Covering a hydrophobic patch on a putative phage repressor

The surface this binder covers is mostly hydrophobic, built from a short helix, neighboring strands and the loops between them. Polar groups interrupt it: an acidic side chain, an asparagine and exposed stretches of backbone. A binder here has to bury oily side chains while giving those polar groups suitable partners.

The target is a putative phage repressor from Bacteroidota, and the sequence used may be one domain of it. Phage repressors typically bind DNA to keep viral genes switched off. Everything said here about structure and binding was computed, not measured in a laboratory, so whether any of these designs really binds is unknown.

Target sequence: MLKGSDVVAEPSKDGTGIPLIPVEAMAGYFAGEQTVLLQECDRYVVPAFRNADFLIHVRGDSMIPHYYSGDMVACKMLSLTDIFFQWGKVYVINTDQGALIKKVEQGTTDESITLVSENEKYKPFEISRRGIYQIAIVIGVIRAE

The binder is a 63-residue miniprotein, which began as follows.

Starting design: QKLSDFPPEMVEKIRAFLDENPDLYSEKSSSISRIFFLIMGVKELGYSMKEVRSIALLIKAEQ

This is the structural model for those sequences.
């Protein structure tokens, strides 16, 4: 009975709401395919996270037990030029390897960050801040029971 | 549809946004990079996603 959130996400058909970024976008398709995917984003009204900029589904097991595959997370876009990292928080980080969902810790230098999977099977690794194309902070999770 | 169909102020703000992020909305950009670019454009500029996308594509077509 501990599954499921009090948080509700209701589909919206009037062009309002928060876009759910489709799985196909995570696969790195070309510009033509991106055009189609952008126009086809489903939108949701999420009262608990009205300030979210987008939603995504968690894929894989790297963030268990914090997030499970299939969970929907609400994310807020951040400016890279003004970013103040909240160490230990979970971010969505767009890189050459695609958009990653990871806990972020300090790096060994001011120009790097450490990406940490909640699942201890996966080792932490460091990336340059210059390798970050865009970044968002996870502000909530919507989990079906 | 043409750039002249849109308010000049809107076109120039979107052009400036593109110029600040040249590698994020191009034919070499990943789908997710372009989607995030558009979401951020809406957030920073206050225009609709359709407006940001339409004008960004028209500007890219000039290039």
């Amino acid at each position: 009975m501990l599954k499921g959130s009090d948080v509700v996400a209701e589909p919206s058909k009037d062009g309002t709401g928060i876009p759910l970024i489709p799985v196909e976008a995570m696969a790195g398709y070309f510009a033509g395919e991106q055009t189609v995917l952008l126009q086809e984003c489903d939108r949701y009204v999420v009262p608990a996270f009205r300030n979210a900029d987008f939603l995504i589904h968690v894929r894989g097991d790297s963030m268990i037990p914090h997030y499970y595959s299939g969970d929907m997370v609400a994310c807020k876009m951040l400016s890279l030029t003004d970013i103040f990292f909240q160490w230990g928080k979970v971010y969505v980080i767009n890189t050459d390897q695609g958009a990653l969902i990871k806990k972020v810790e300090q790096g060994t230098t001011d120009e790097s960050i450490t990406l940490v999977s909640e699942n201890e099977k996966y080792k932490p690794f460091e990336i340059s801040r210059r390798g970050i194309y865009q970044i968002a902070i996870v502000i909530g999770v919507i989990r079906a029971e | 549809q043409k750039l002249s169909d849109f308010p000049p102020e809107m076109v120039e703000k979107i052009r400036a946004f593109l110029d600040e992020n040249p590698d994020l909305y191009s034919e070499k950009s990943s789908s997710i990079s372009r989607i995030f670019f558009l979401i951020m454009g809406v957030k920073e500029l206050g225009y609709s996603m359709k407006e940001v996308r339409s004008i960004a594509l028209l500007i890219k077509a000039e290039q």

In the starting model, the binder's second helix did most of the work. I32, I35, F36 and I39 lay against target residues including I21, M26, F54 and M77. K43 formed a salt bridge with the target's D53, and S33 hydrogen-bonded to N94. On the third helix, R53 touched the target's L38.

The first variant carried two mutations on the second helix, R34->V and L38->Y. It outperformed the starting design in silico and became the current lead. R34 had made only slight contact with the target's A31, whereas V34 packed against A31 and L38. The binder's own L38 had touched the target's L38, but Y38 found no lasting partner. A likely reason for the gain is that valine, being uncharged, suits this oily spot better than arginine, though the two mutations were not separated.

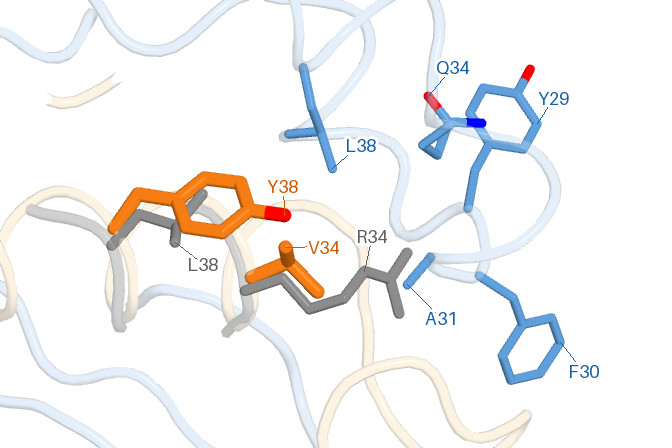
R34->V and L38->Y near target residues Y29, F30, A31, Q34 and L38, with the old side chains in gray, the new ones in orange and the target's residues in blue. In every panel, a dashed line is a polar contact in that particular model; only those that persist from model to model count as bonds in the text.

The second variant combined Y38->L, which restored the original leucine, with R53->E on the third helix. In silico, it outperformed the current lead and took its place. L38 made only light contact with the target's L38. R53 had packed on Q39 and hydrogen-bonded to its backbone; E53 packed on L37, L38 and Q39, and its side chain hydrogen-bonded to the backbone of L38 and Q39 and to the Q39 side chain. That fuller set of polar contacts may explain the gain, but leucine's return could have contributed.

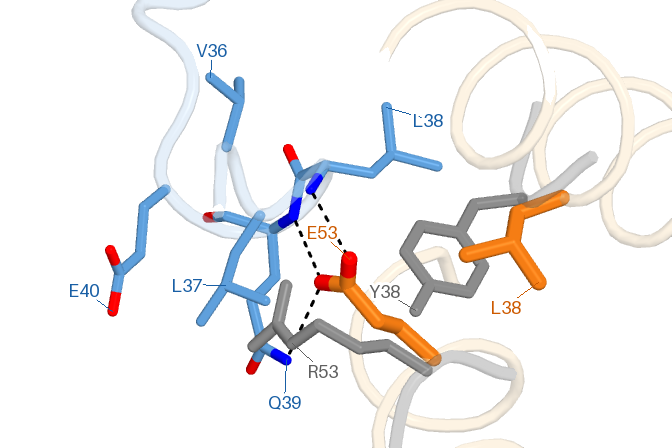
Y38->L and R53->E near target residues V36, L37, L38, Q39 and E40.

Next came K43->R, near the end of the second helix, with K50->L on the third. This variant performed about as well as the current lead in silico, so the lead stayed. R43 kept the salt bridge with D53 and added contacts with M77, but it also sat close to the target's positively charged K76. L50 packed on Q39 just as K50 had. The preserved positive charge at 43 probably accounts for much of the similarity.

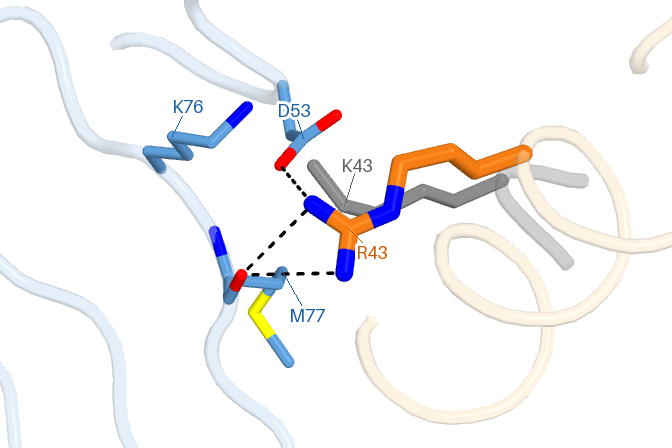
K43->R near target residues D53, K76 and M77.

Another variant paired E27->R, in the loop before the second helix, with I39->K in that helix. It underperformed the current lead by a wide margin in silico and was dropped. E27 had made only slight contact with F30, while I39 had packed on the target's L38 and F54. The model could not place this variant reliably, so its new contacts cannot be read. Putting a charged lysine among oily residues is the likelier problem, although E27->R was present too.

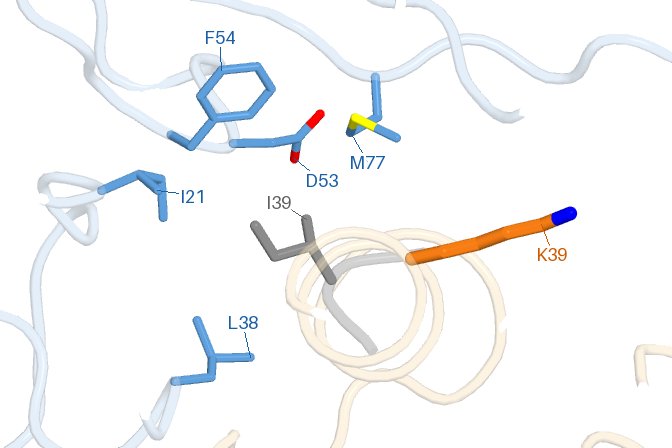
I39->K laid onto the earlier design's placement, near target residues I21, L38, D53, F54 and M77.

The third helix was changed next, with E53->R and I55->V. The pair underperformed in silico, and the lead remained in place. R53 gained a salt bridge with the target's E40 but lost E53's packing on L37, L38 and Q39 and its hydrogen bonds. Position 55 had no lasting target contact before or after. The single new charge pair probably did not make up for the contacts lost at 53, though small shifts elsewhere in the interface cloud the comparison.

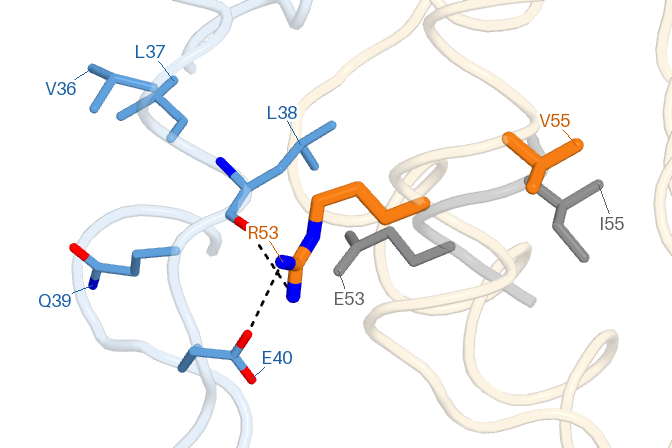
E53->R and I55->V near target residues V36, L37, L38, Q39 and E40.

S31->D and F36->I then changed two positions on the second helix. This variant fell far short of the current lead in silico and was not kept. S31 had packed on A25 and shared a backbone hydrogen bond with Y29; F36 had packed on F54, M77, N94 and Q134. No trustworthy placement emerged for the variant. Losing the aromatic ring at 36 and adding a negative charge at 31 are both plausible causes, and the trial cannot separate them.

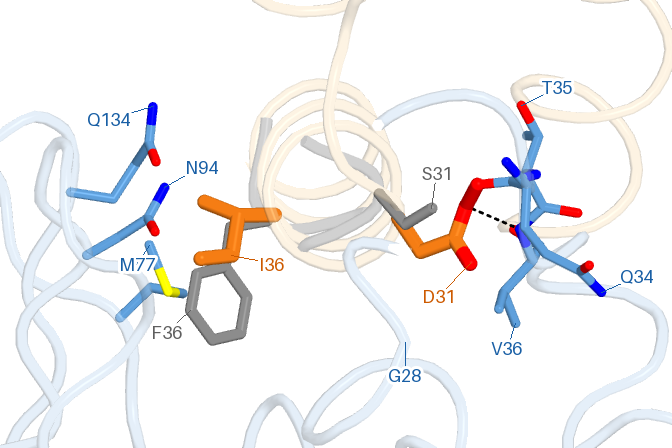
S31->D and F36->I near target residues G28, Q34, T35, V36, M77, N94 and Q134.

The second helix was also changed by F37->Y and K43->R. In silico this was level with the current lead, which stayed unchanged. Both F37 and Y37 only grazed Q134. R43 held its salt bridge with D53, contacted M77 and again lay near K76. Keeping an aromatic ring at 37 and a positive charge at 43 is a reasonable explanation for the small effect.

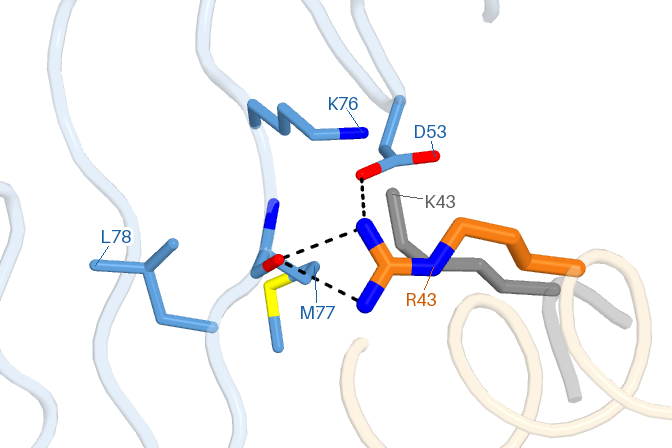
K43->R near target residues D53, K76, M77 and L78.

A further variant put E53->L and L57->R on the third helix. Its in silico performance was far below that of the current lead, so neither mutation was retained. L53 kept none of E53's lasting contacts with L37, L38 and Q39, and R57 lost the slight contact L57 had made with L37. Nearby, M49 let go of the target's L38 and R43. Leucine's side chain cannot form hydrogen bonds, which probably hurt at 53, but the new arginine may share the blame.

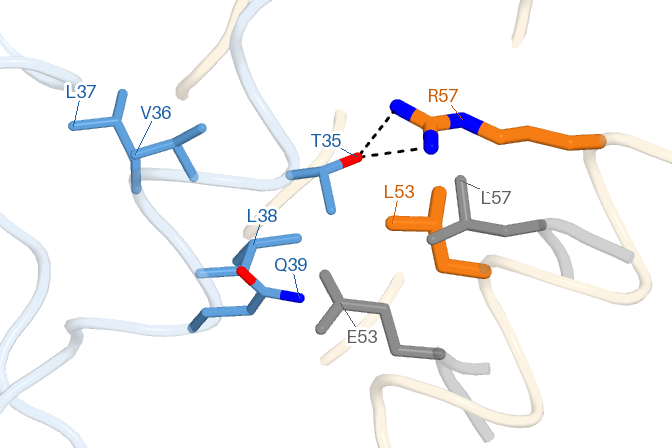
E53->L and L57->R near target residues T35, V36, L37, L38 and Q39.

With S33->D and I39->K, both mutations fell on the second helix. The variant greatly underperformed in silico, leaving the lead as it was. S33 had hydrogen-bonded to N94 through its side chain and to Q134 through its backbone, while I39 had packed on the target's L38 and F54. The variant's placement was too uncertain to show what replaced them. Lysine's charge among oily neighbors is again a likely contributor, with the effect of aspartate unresolved.

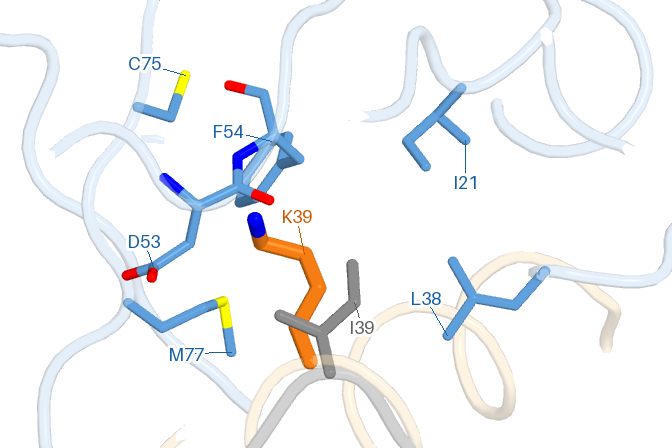
I39->K laid onto the earlier design's placement, near target residues I21, L38, D53, F54, C75 and M77.

E27->M in the loop was then tried with F36->M in the second helix. The pair underperformed the current lead in silico and was set aside. M27 packed on F30, and M36 kept F36's partners while adding V92, so these contacts alone do not explain the drop. The binder did shift, however, and S33 lost its backbone hydrogen bond to Q134. Methionine lacks phenylalanine's aromatic ring, which may matter at 36.

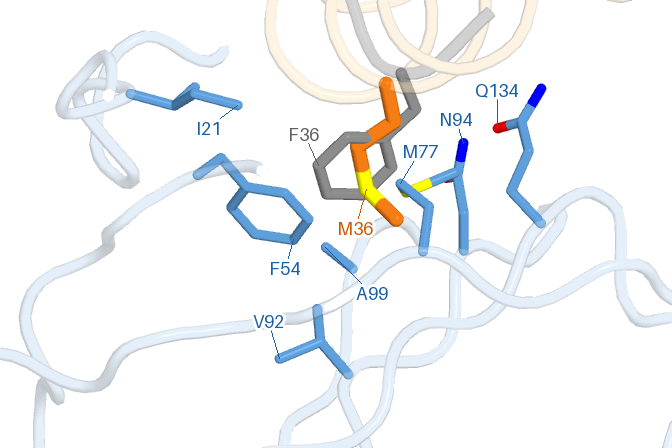
F36->M near target residues I21, F54, M77, V92, N94, A99 and Q134.

S30->E, just before the second helix, came with I32->G within it. This variant trailed the current lead by a large margin in silico and was discarded. S30 had packed on G28 and I32 on M26, but the variant had no reliable placement to compare. Glycine has no side chain with which to replace isoleucine's oily contact, a likely cause of trouble, though the added glutamate could also have hurt.

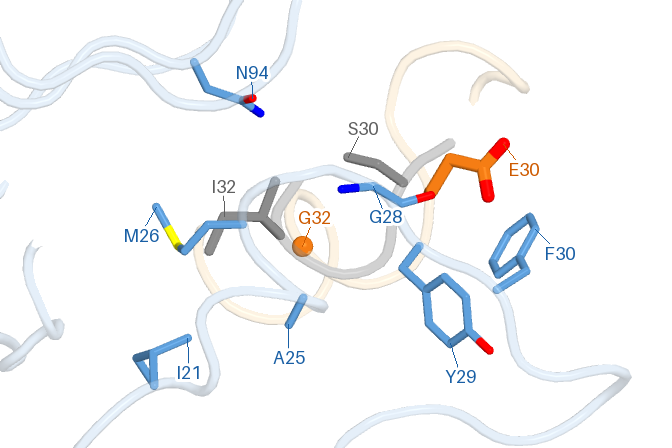
S30->E and I32->G near target residues I21, A25, M26, G28, Y29, F30 and N94.

I32->V and I35->A trimmed two oily side chains on the second helix. The result was far worse than the current lead in silico, and the lead was retained. V32 moved from M26 to V23, N94 and A99; A35 gave up I21 and V36 for M26. The whole binder shifted, and I39 lost its contact with the target's L38. The smaller side chains probably filled the surface less well, but which one mattered more is unclear.

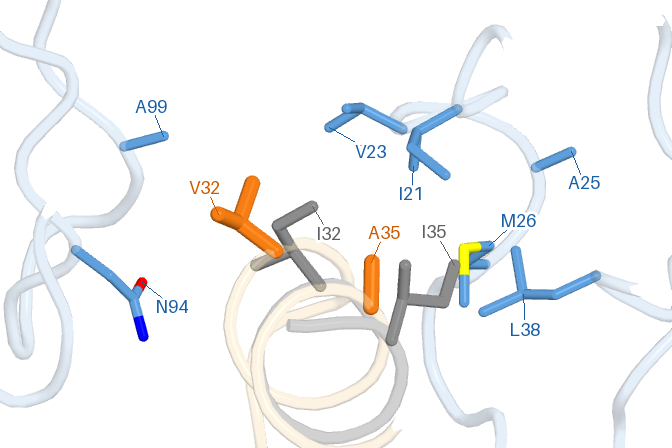
I32->V and I35->A near target residues I21, V23, A25, M26, L38, N94 and A99.

The next variant had S33->A and L38->F, both on the second helix. It underperformed in silico and did not replace the lead. A33 kept the backbone hydrogen bond to Q134 but lost the side-chain bond to N94. F38 only brushed Q34 and L38 on the target. Alanine's inability to hydrogen-bond through its side chain may have contributed, alongside any effect of the bulkier F38.

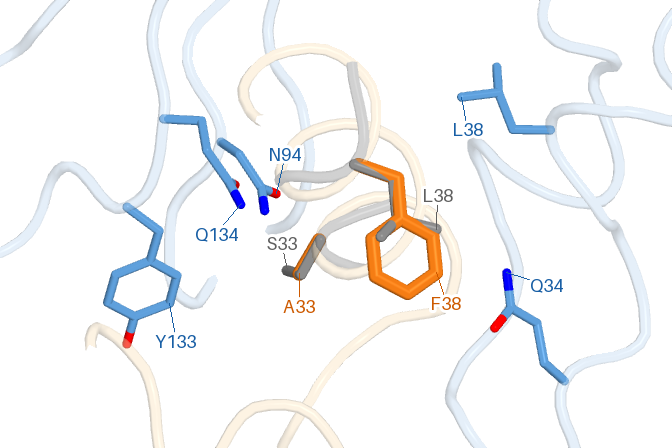
S33->A and L38->F near target residues Q34, L38, N94, Y133 and Q134.

Position 33 was also changed by S33->N, paired with L57->N on the third helix. This variant too underperformed the current lead in silico, and its mutations were not carried forward. N33 preserved both hydrogen bonds, to N94 and Q134, and even packed on Y133. N57 made the same slight contact with L37 as L57. E53 lost its packing on Q39, but the contacts offer no clear explanation for the result.

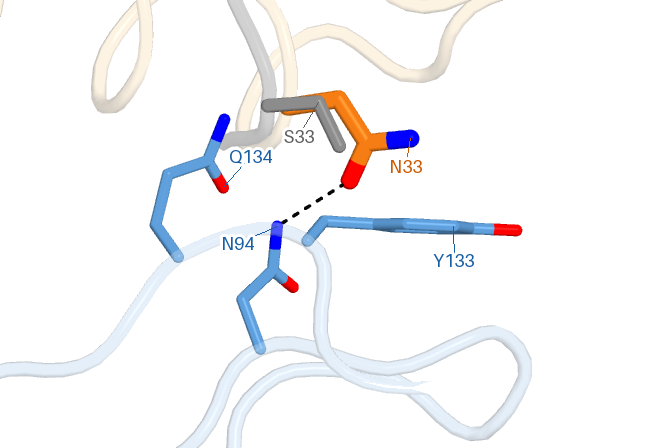
S33->N near target residues N94, Y133 and Q134.

S30->V and S33->W placed larger side chains around the start of the second helix. The variant underperformed by a large margin in silico, so the lead held. S30 had packed on G28, and S33 had bonded to N94 and Q134. The variant could not be placed with confidence. Tryptophan is much larger than serine and may not fit here, but S30->V was not tested separately.

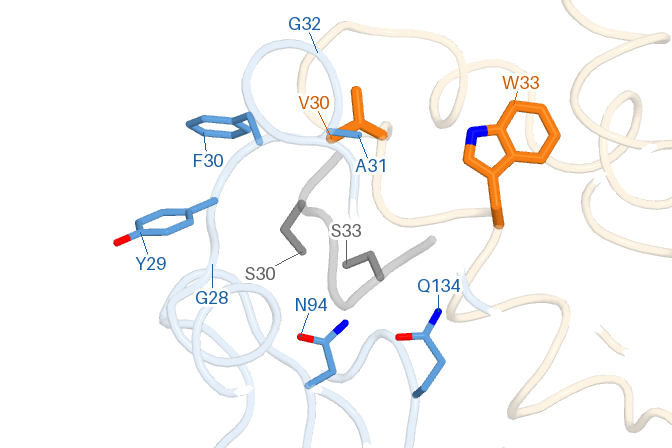
S30->V and S33->W laid onto the earlier design's placement, near target residues G28, Y29, F30, A31, G32, N94 and Q134.

K28->F in the loop was joined by M49->L on the third helix. In silico, the pair fell well short of the current lead and was rejected. K28 had only grazed F30, and F28 found no lasting contact. M49 had packed on P19, L38 and R43, while L49 kept only L38. Leucine's different shape may suit this spot less well, but the lost contacts do not fully explain so large a drop.

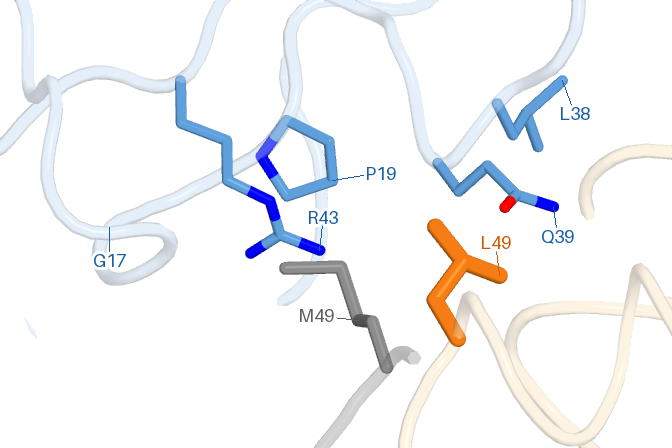
M49->L near target residues G17, P19, L38, Q39 and R43.

I39->K was also combined with E53->R, changing the second and third helices together. This variant greatly underperformed in silico and left the current lead standing. I39 had packed on the target's L38 and F54, and E53 had packed and hydrogen-bonded around L37, L38 and Q39. No dependable placement was found. A charge among oily residues at 39 and the loss of glutamate at 53 could both have hurt.

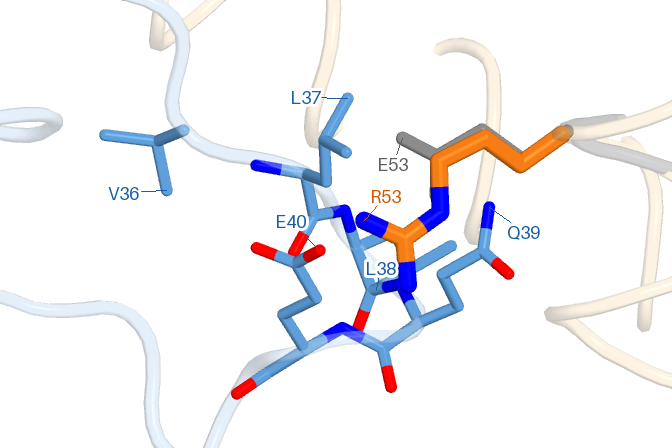
E53->R laid onto the earlier design's placement, near target residues V36, L37, L38, Q39 and E40.

The overall best is therefore the lead set by Y38->L and R53->E. It differs from the starting design at two positions, V34 and E53, and outperformed it in silico.

Final design: QKLSDFPPEMVEKIRAFLDENPDLYSEKSSSISVIFFLIMGVKELGYSMKEVESIALLIKAEQ

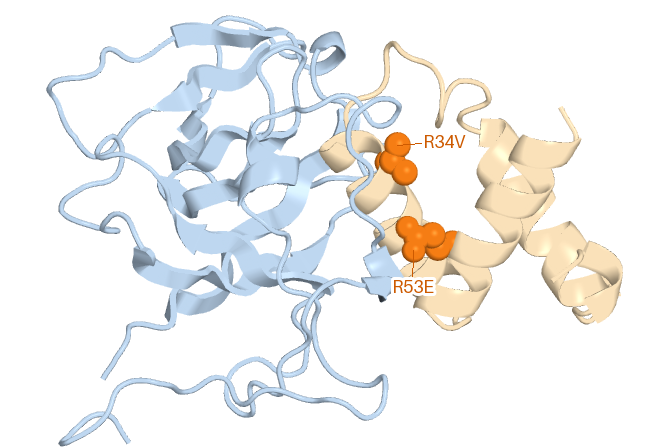
The whole final complex, with the target in pale blue, the binder in pale orange and the side chains that differ from the start as orange spheres.

For this target, the predictions favor an oily second helix with a few well-placed polar groups. I32, I35, F36 and I39 carry its hydrophobic face. Trimming 32 and 35 together, or replacing F36 with isoleucine or methionine, came with losses, so large oily side chains at 32 and 35 and an aromatic one at 36 look safest. Lysine at 39 is the clearest thing to avoid: all three variants carrying it did far worse, although each had a second mutation.

Serine is the favored choice at 33, since alanine, asparagine, aspartate and tryptophan all appeared in weaker variants. Keeping its hydrogen bonds is sensible but, as asparagine showed, may not be enough. At 43, a positive charge facing D53 seems to be what counts, as lysine and arginine performed alike.

On the third helix, glutamate is favored at 53, where it can bond around L38 and Q39; arginine and leucine came with losses. Methionine looks worth keeping at 49, and valine at 34, but those lessons are less certain because the mutations there were never tested alone.